A methionine on one helix of the target offers its flexible, nonpolar side chain to a nanobody, in a site that also includes a phenylalanine, histidines and an acidic loop. The target is ClpS, the ATP-dependent Clp protease adapter protein, from Roseobacteraceae.

Target sequence: MMMADGPKDGDDTELLTKTRPKTKRPPLYKVMLLNDDFTPMEFVVLVLERFFGLNHAQAFEIMLTVHKKGLAVVGVFSHEIAETKVAQVMDFARRHQHPLQCTMEKEE

Starting nanobody (VHH) sequence: QWQLVESGGGLVQAGGSLRLSCTASGRISSINIMGWYRQTAGNEREWVAYIFSSGTTSYADSVKGRFTISRDNAKNTVYLQMNSLKPEDTAVYYCAAYTKRRRGGGRARLYESWGQGTPVTVSS

All structures and effects described here are computed, not measured in experiments. Numbering runs sequentially along each chain and follows no antibody scheme. Every replacement is in the binder, and each variant is compared with its parent, the best design so far.

## K100R

Q: K100, in the binder's CDR3 loop, rests against target M41. What is K100R predicted to do to the strength of the complex?

A: It strengthens the modelled complex, and this variant becomes the parent. R100 hydrogen-bonds to target H67 and the backbone of target D37. Arginine's broad guanidinium group probably bridges polar partners that lysine's single amine cannot.

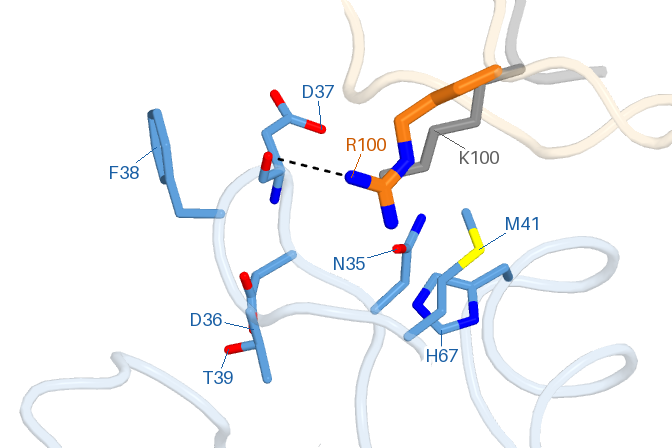
K100R near target D37, M41 and H67, with the old side chain gray, the new one orange and target residues blue. In every panel, a dashed line is a polar contact in that particular model; the text counts only contacts that most of the models share.

## F52V+R102H+L110H

Q: In CDR2, F52 contacts target M41, E42, F60 and M63. In CDR3, R102 forms a salt bridge with target D37, and L110 lies against target M41, L64, H67 and K68. Is F52V+R102H+L110H predicted to be a stronger binder?

A: No, it is predicted to be far weaker. No reliable binding arrangement emerges. Shrinking one nonpolar side chain and making another polar may hurt, but the replacements cannot be judged separately.

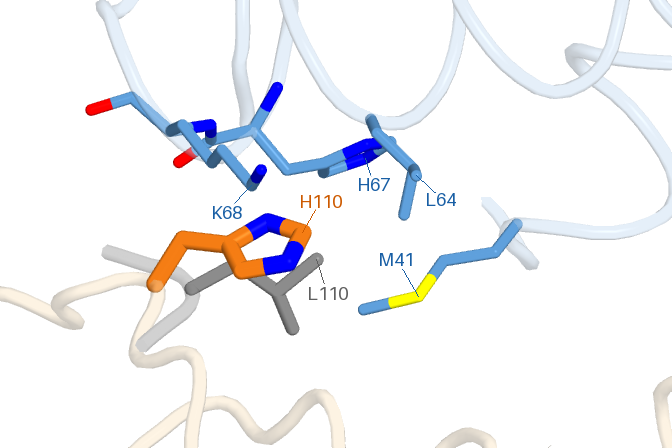
L110H near target M41, L64, H67 and K68, with the variant overlaid on the parent's pose.

## Y50I+F52N+A108F

Q: Y50 in CDR2 meets target H56 and F60, F52 touches the target patch around M41, and the backbone of A108 in CDR3 hydrogen-bonds to target N35 and D37. In your view, is Y50I+F52N+A108F a predicted gain or loss for binding?

A: Seemingly a large loss. The binder cannot be placed with confidence, so its new contacts are unknown. Removing both aromatic rings from CDR2 is one possible cause, and crowding at position 108 is another.

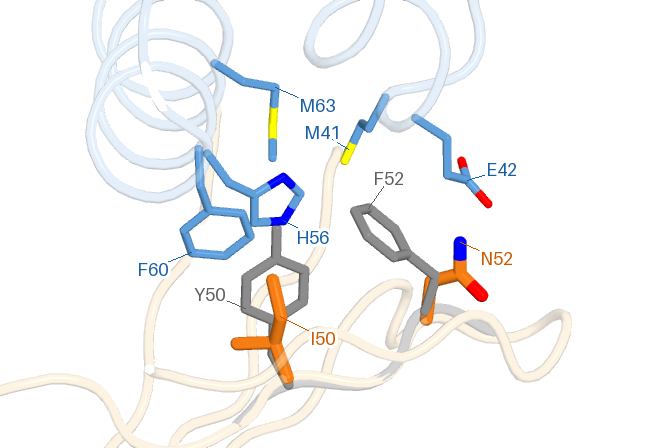
F52N and Y50I near target M41, H56 and F60, with the variant superimposed on the parent's pose.

## F52H+Y98M+R100Y

Q: F52 sits on the target's M41 patch, Y98 in CDR3 contacts target L64 and K68, and R100 hydrogen-bonds to target D37 and H67. Would you rate F52H+Y98M+R100Y as positive, negative or null for predicted affinity?

A: Strongly negative, most likely. The modelled complex is too uncertain to interpret. Tyrosine probably cannot reproduce arginine's hydrogen bonds, though either of the other replacements could matter as much.

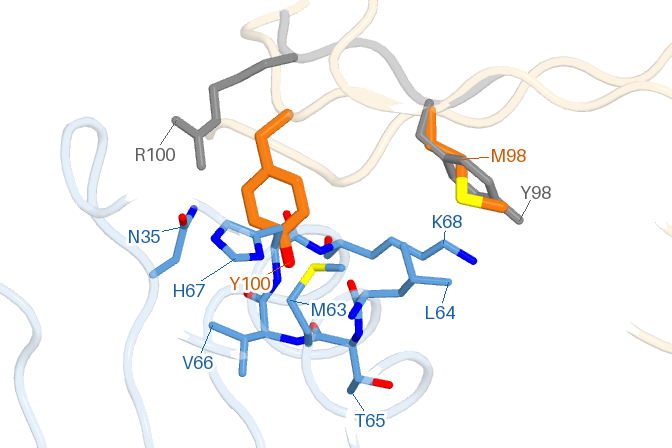
R100Y and Y98M near target N35, L64, H67 and K68, with the variant set on the parent's pose.

## N32D+I33V+R107P

Q: In CDR1, N32 touches target M41, and I33 touches target M41 and F60. R107 in CDR3 hydrogen-bonds to the backbone of target N35. What does N32D+I33V+R107P do to the computed strength of the complex?

A: It strengthens the predicted complex, and all three replacements are carried forward. D32 and V33 keep the same partners, while P107 only grazes target D37. Binder T56 and R100 gain hydrogen bonds to target E42 and N35, respectively, and binder Y98 reaches target F60. Some contacts lapse, including the hydrogen bond from binder S58 to target H56. The benefit may come from a general resettling, with no single replacement identifiable as the cause.

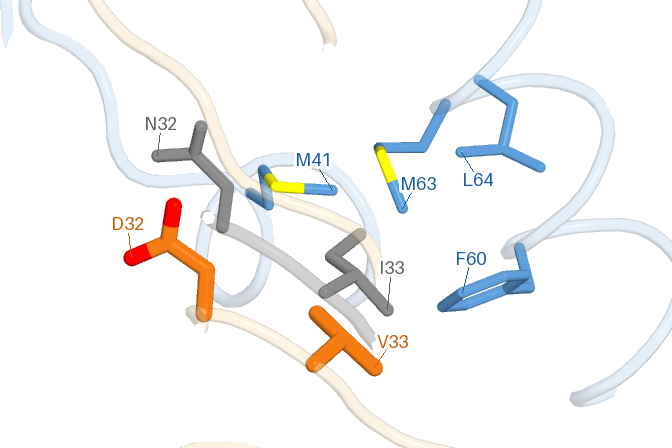
I33V and N32D beside target M41, F60, M63 and L64.

## Y50M+F52L+P107K

Q: Y50 leans on target F60, F52 contacts target E42, V45 and F60, and P107 skims target D37. Is Y50M+F52L+P107K expected to bind more strongly?

A: No, it is expected to bind far more weakly, and no dependable pose is found. Positions 50 and 52 remain hydrophobic, so side-chain shape may matter there, but the added lysine prevents a firm conclusion.

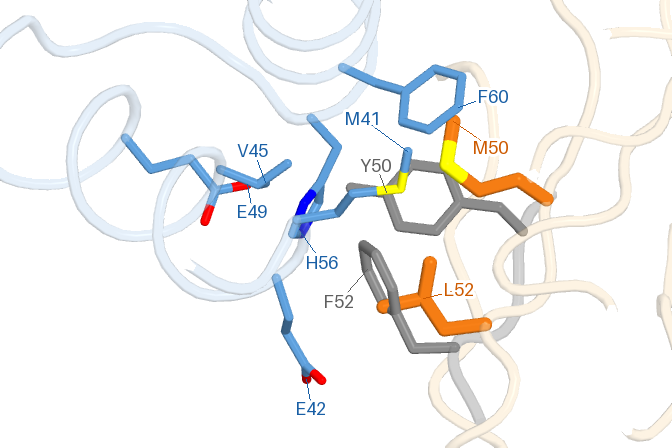
F52L and Y50M with target M41, E42, V45, H56 and F60.

## L110Q

Q: L110 nestles among target M41, L64, H67 and K68. Would you call L110Q a gain or a loss for predicted binding?

A: Seemingly a loss. Q110 makes no lasting contact, and the binder shifts. Binder Y98 moves from target F60 to M41, while binder V33 and W47 lose target M41 and H56, respectively. A polar amide probably suits this spot poorly, since even the target's histidine and lysine offer carbon surfaces for leucine to cover.

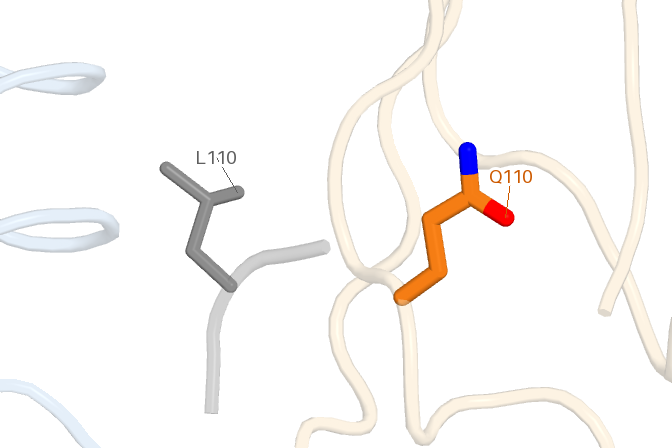
L110Q with the parent overlaid on the variant's pose and no target residue near enough to be drawn.

## P107L

Q: P107 makes only glancing contact with target D37. Is P107L positive, negative or null for predicted affinity?

A: Negative, most likely. L107 settles against target D36, so the contacts alone do not explain the decline. A nonpolar side chain may simply be a poor neighbor for an aspartate that prefers to stay hydrated.

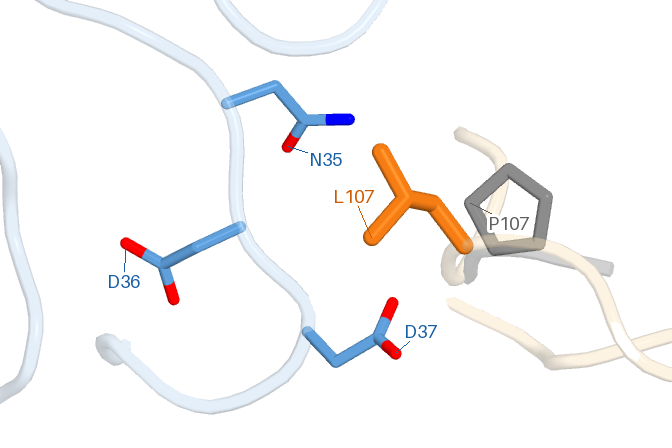
P107L next to target N35, D36 and D37.

## F52N+Y59L+A108N

Q: F52 contacts target E42, V45 and F60, Y59 in CDR2 brushes target H56, and A108 holds target D37 through packing and a backbone hydrogen bond. What does F52N+Y59L+A108N do to the predicted strength of the complex?

A: It greatly weakens the modelled complex, leaving no trustworthy placement. A small polar residue at position 52 is a plausible cause, although this variant does not isolate it.

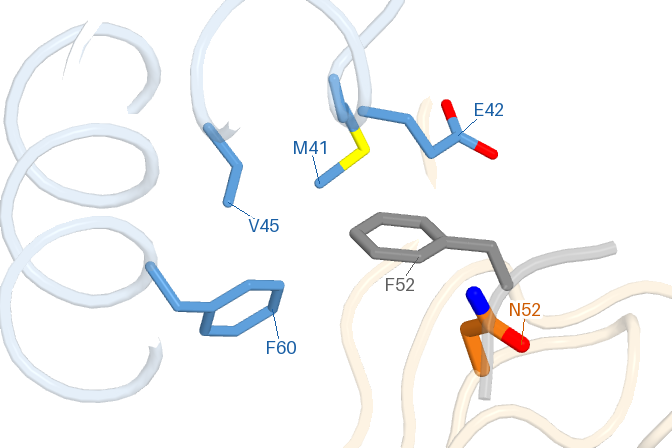
F52N facing target M41, E42, V45 and F60.

## D32I+T56H+A108Y

Q: D32 touches target M41, T56 in CDR2 hydrogen-bonds to target E42, and A108 sits against target D37. Is D32I+T56H+A108Y modelled as a stronger binder?

A: No, it is modelled as a much weaker one. Its position on the target is unresolved, so contacts give no explanation. Larger rings at positions 56 and 108 might disturb the hydrogen bonds made there.

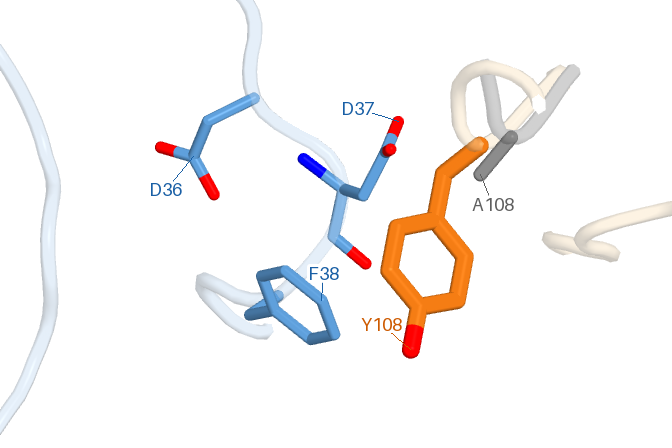
A108Y near target D36, D37 and F38, with the variant overlaid on the parent's pose.

## F52H

Q: The ring of F52 lies across target E42, V45 and F60. In your view, is F52H alone a predicted gain or loss for binding?

A: Seemingly a large loss. H52 retains only target E42, and new contacts from binder Y50 and S58 to target H56 do not compensate. Histidine is aromatic but smaller and more polar, which suggests that this position needs hydrophobic bulk more than it needs a ring.

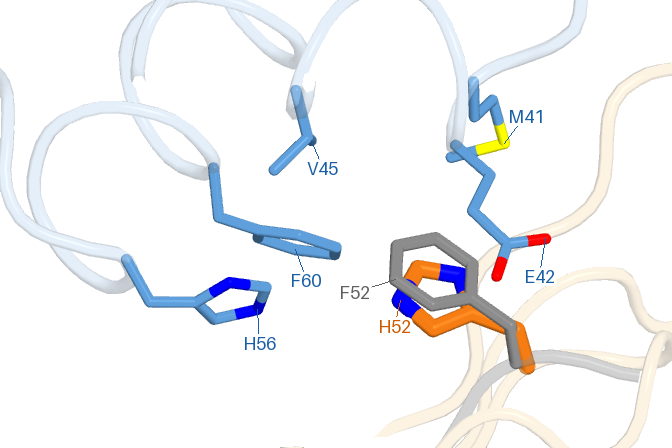
F52H among target M41, E42, V45, H56 and F60.

## R100I

Q: R100 hydrogen-bonds to target N35 and the backbones of target D36 and T39, while lying along target M41 and H67. How would you rate R100I for computed affinity: positive, negative or null?

A: Negative, most likely. I100 preserves the packing but none of the hydrogen bonds, and binder L110 loses target M41. Arginine's value thus appears to lie in its polar tip, which can donate hydrogen bonds to the target loop.

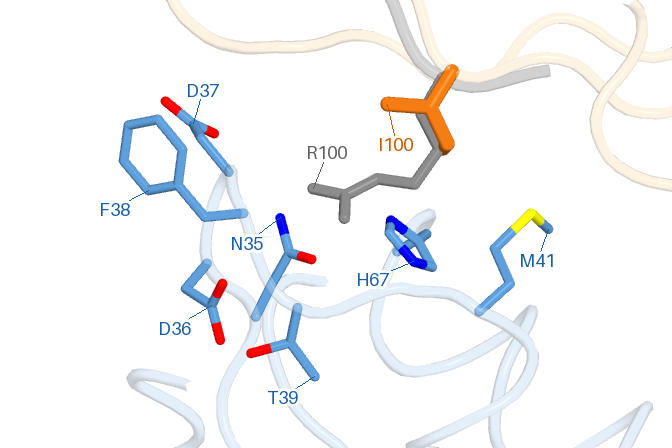
R100I with target N35, D36, T39, M41 and H67.

## S58G

Q: S58 in CDR2 rests against target H56. What is S58G expected to do to the strength of the complex?

A: It greatly strengthens the predicted complex, and this variant becomes the parent. G58 hardly reaches target H56, but the backbone of binder Y59 now hydrogen-bonds to that histidine, and binder framework residue W47 meets target F60. Removing the side chain may let this face sit closer. The gain comes even though binder F52 loses target F60, binder L110 loses target L64, and binder R102 loses its salt bridge.

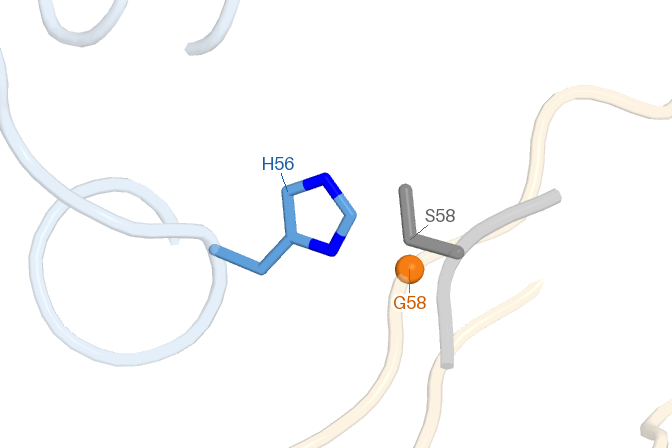
S58G beside target H56.

## V33W+S54T+P107L

Q: V33 contacts target M41 and F60, S54 in CDR2 hydrogen-bonds to target E42, and P107 grazes target D37. Is V33W+S54T+P107L predicted to bind more strongly?

A: No, far more weakly in the prediction. T54 keeps its hydrogen bond and L107 remains peripheral. W33 trades target M41 for a hydrogen bond to target H56, while binder W47 and Y50 lose target F60 and binder Y59 loses its backbone bond. Tryptophan may crowd its neighbors, though P107L is also unfavorable alone in an earlier parent.

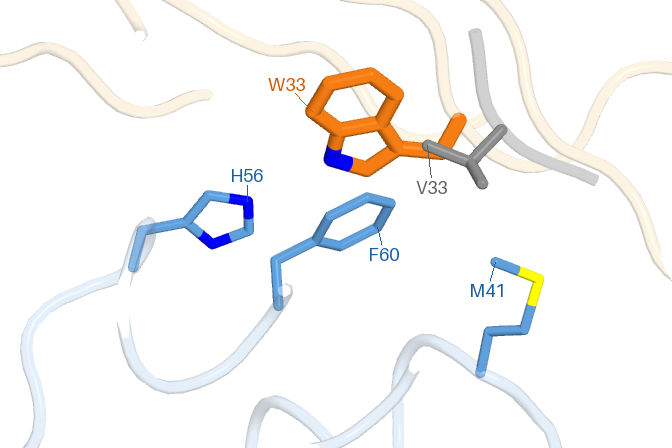
V33W with target M41, H56 and F60.

## Y59D

Q: Y59 hydrogen-bonds to target H56 through its backbone. Would you judge Y59D a gain or a loss for modelled binding?

A: Seemingly neither; it is a wash, and the parent stays. D59 has only faint contact with target H56. Neither the tyrosine ring nor that hydrogen bond appears essential, so the bond alone is unlikely to explain the benefit of S58G.

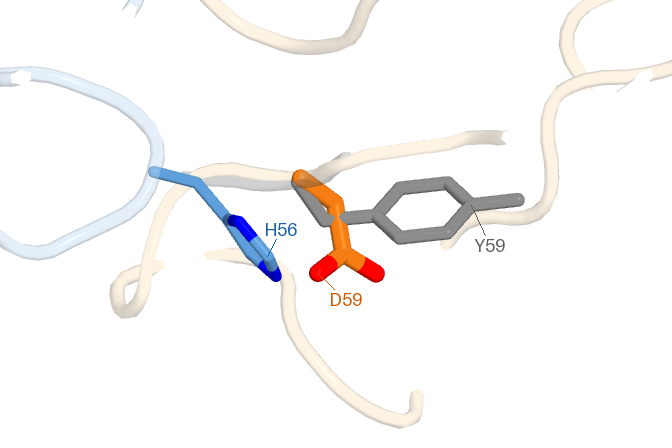
Y59D next to target H56.

## P107R

Q: P107 sits just within reach of target D37. Is P107R, which restores the starting residue, positive, negative or null for predicted affinity?

A: Null, most likely, and proline is retained. R107 rests against target D37 without a salt bridge. Proline's rigidity therefore seems dispensable in this parent, and arginine may suit the acidic surroundings better than leucine does.

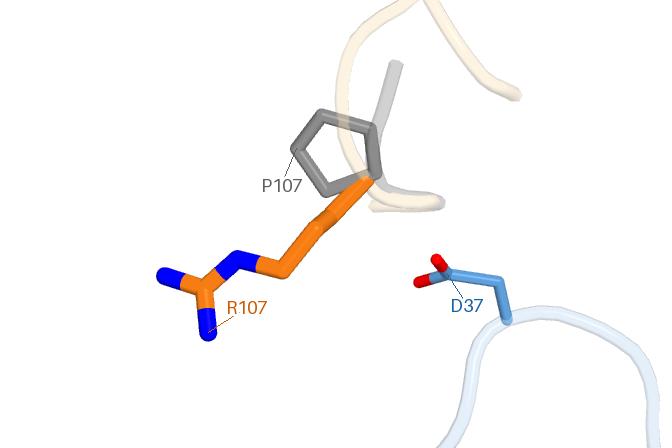
P107R beside target D37.

## V33Y

Q: V33 fits against target M41 and F60. What does V33Y do to the computed strength of the complex?

A: It weakens the modelled complex. Y33 keeps target F60 and hydrogen-bonds to target H56, but leaves target M41. Binder W47 and Y50 again lose target F60, and binder F52 loses target M41. As with tryptophan, a large ring here seems to displace packing worth more than the new bond.

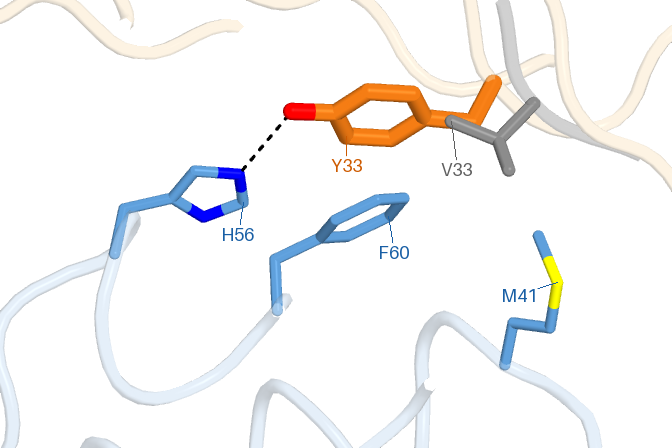
V33Y near target M41, H56 and F60.

## F52M

Q: In this parent, F52 contacts target M41, E42 and V45. Is F52M expected to be a stronger binder?

A: No, it is predicted to bind about as well, and phenylalanine stays. M52 keeps target M41 and E42. Binder Y50 gains a hydrogen bond to target H56, while other contacts fade, such as binder D32 with target M41. Methionine's long nonpolar chain apparently substitutes for the ring in a way that polar histidine cannot.

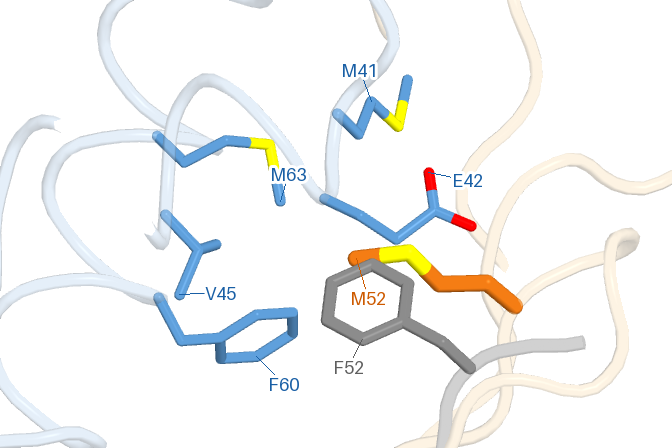
F52M among target M41, E42, V45, F60 and M63.

## S54T+R102P+A108Y

Q: S54 hydrogen-bonds to target E42, R102 leans on target F38, and A108 makes a backbone hydrogen bond to target D37. In your view, is S54T+R102P+A108Y a predicted gain or loss for binding?

A: Seemingly a loss. T54 holds on to target E42, but P102 has no stable partner and Y108 leaves target D37 for target G70. A looser hold on the acidic loop is a likely reason, though each replacement's share is unknown.

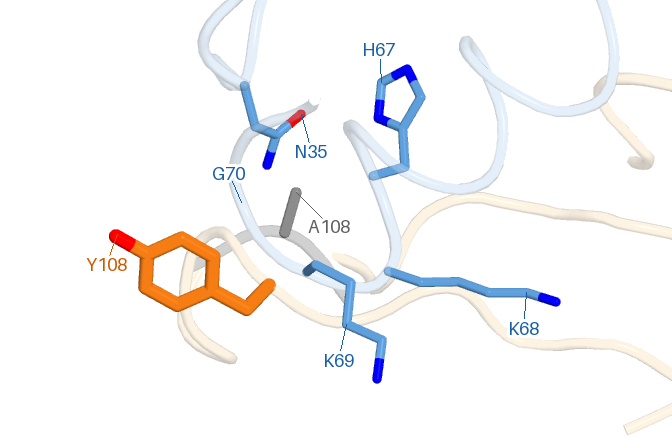
A108Y near target N35, H67, K68 and G70, with the parent overlaid on the variant's pose.

## What this target wants

The best design overall carries N32D+I33V+S58G+K100R+R107P and is predicted to bind far better than the starting nanobody, with a confidently modelled interface.

Final sequence: QWQLVESGGGLVQAGGSLRLSCTASGRISSIDVMGWYRQTAGNEREWVAYIFSSGTTGYADSVKGRFTISRDNAKNTVYLQMNSLKPEDTAVYYCAAYTRRRRGGGPARLYESWGQGTPVTVSS

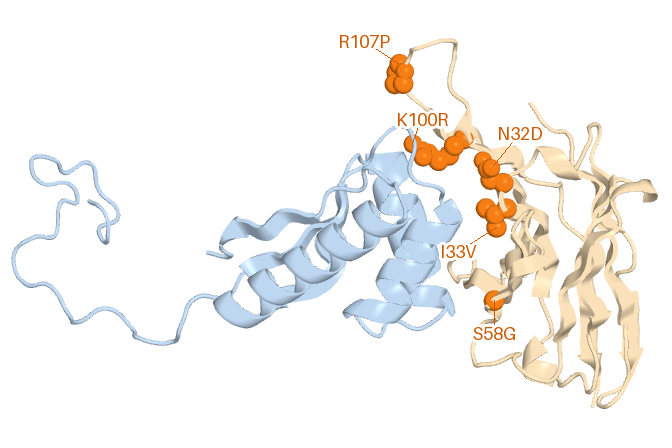
The whole final complex, with the target pale blue, the binder pale orange and the side chains that differ from the start as orange spheres.

The predictions favor closely fitted nonpolar cover over target M41 and F60. In the binder, that means a compact residue such as valine at 33, phenylalanine or methionine at 52, and leucine at 110. Binder W47, Y50 and Y98 surround target F60, although none is tested alone. Beside target H56, glycine is strongly favored over serine at binder position 58.

Around this core, the predictions favor arginine at binder position 100, hydrogen-bonding to the target loop from N35 to T39. The best model also keeps small binder A108 against target D37, the hydroxyls of binder S54 and T56 at target E42, and a salt bridge from binder E112 to target K68. Binder position 59 tolerates aspartate, and 107 accepts proline or arginine.

The predictions disfavor polar replacements at binder positions 52 and 110, large rings at 33, leucine at 107, and a side chain at 100 that packs without hydrogen bonding.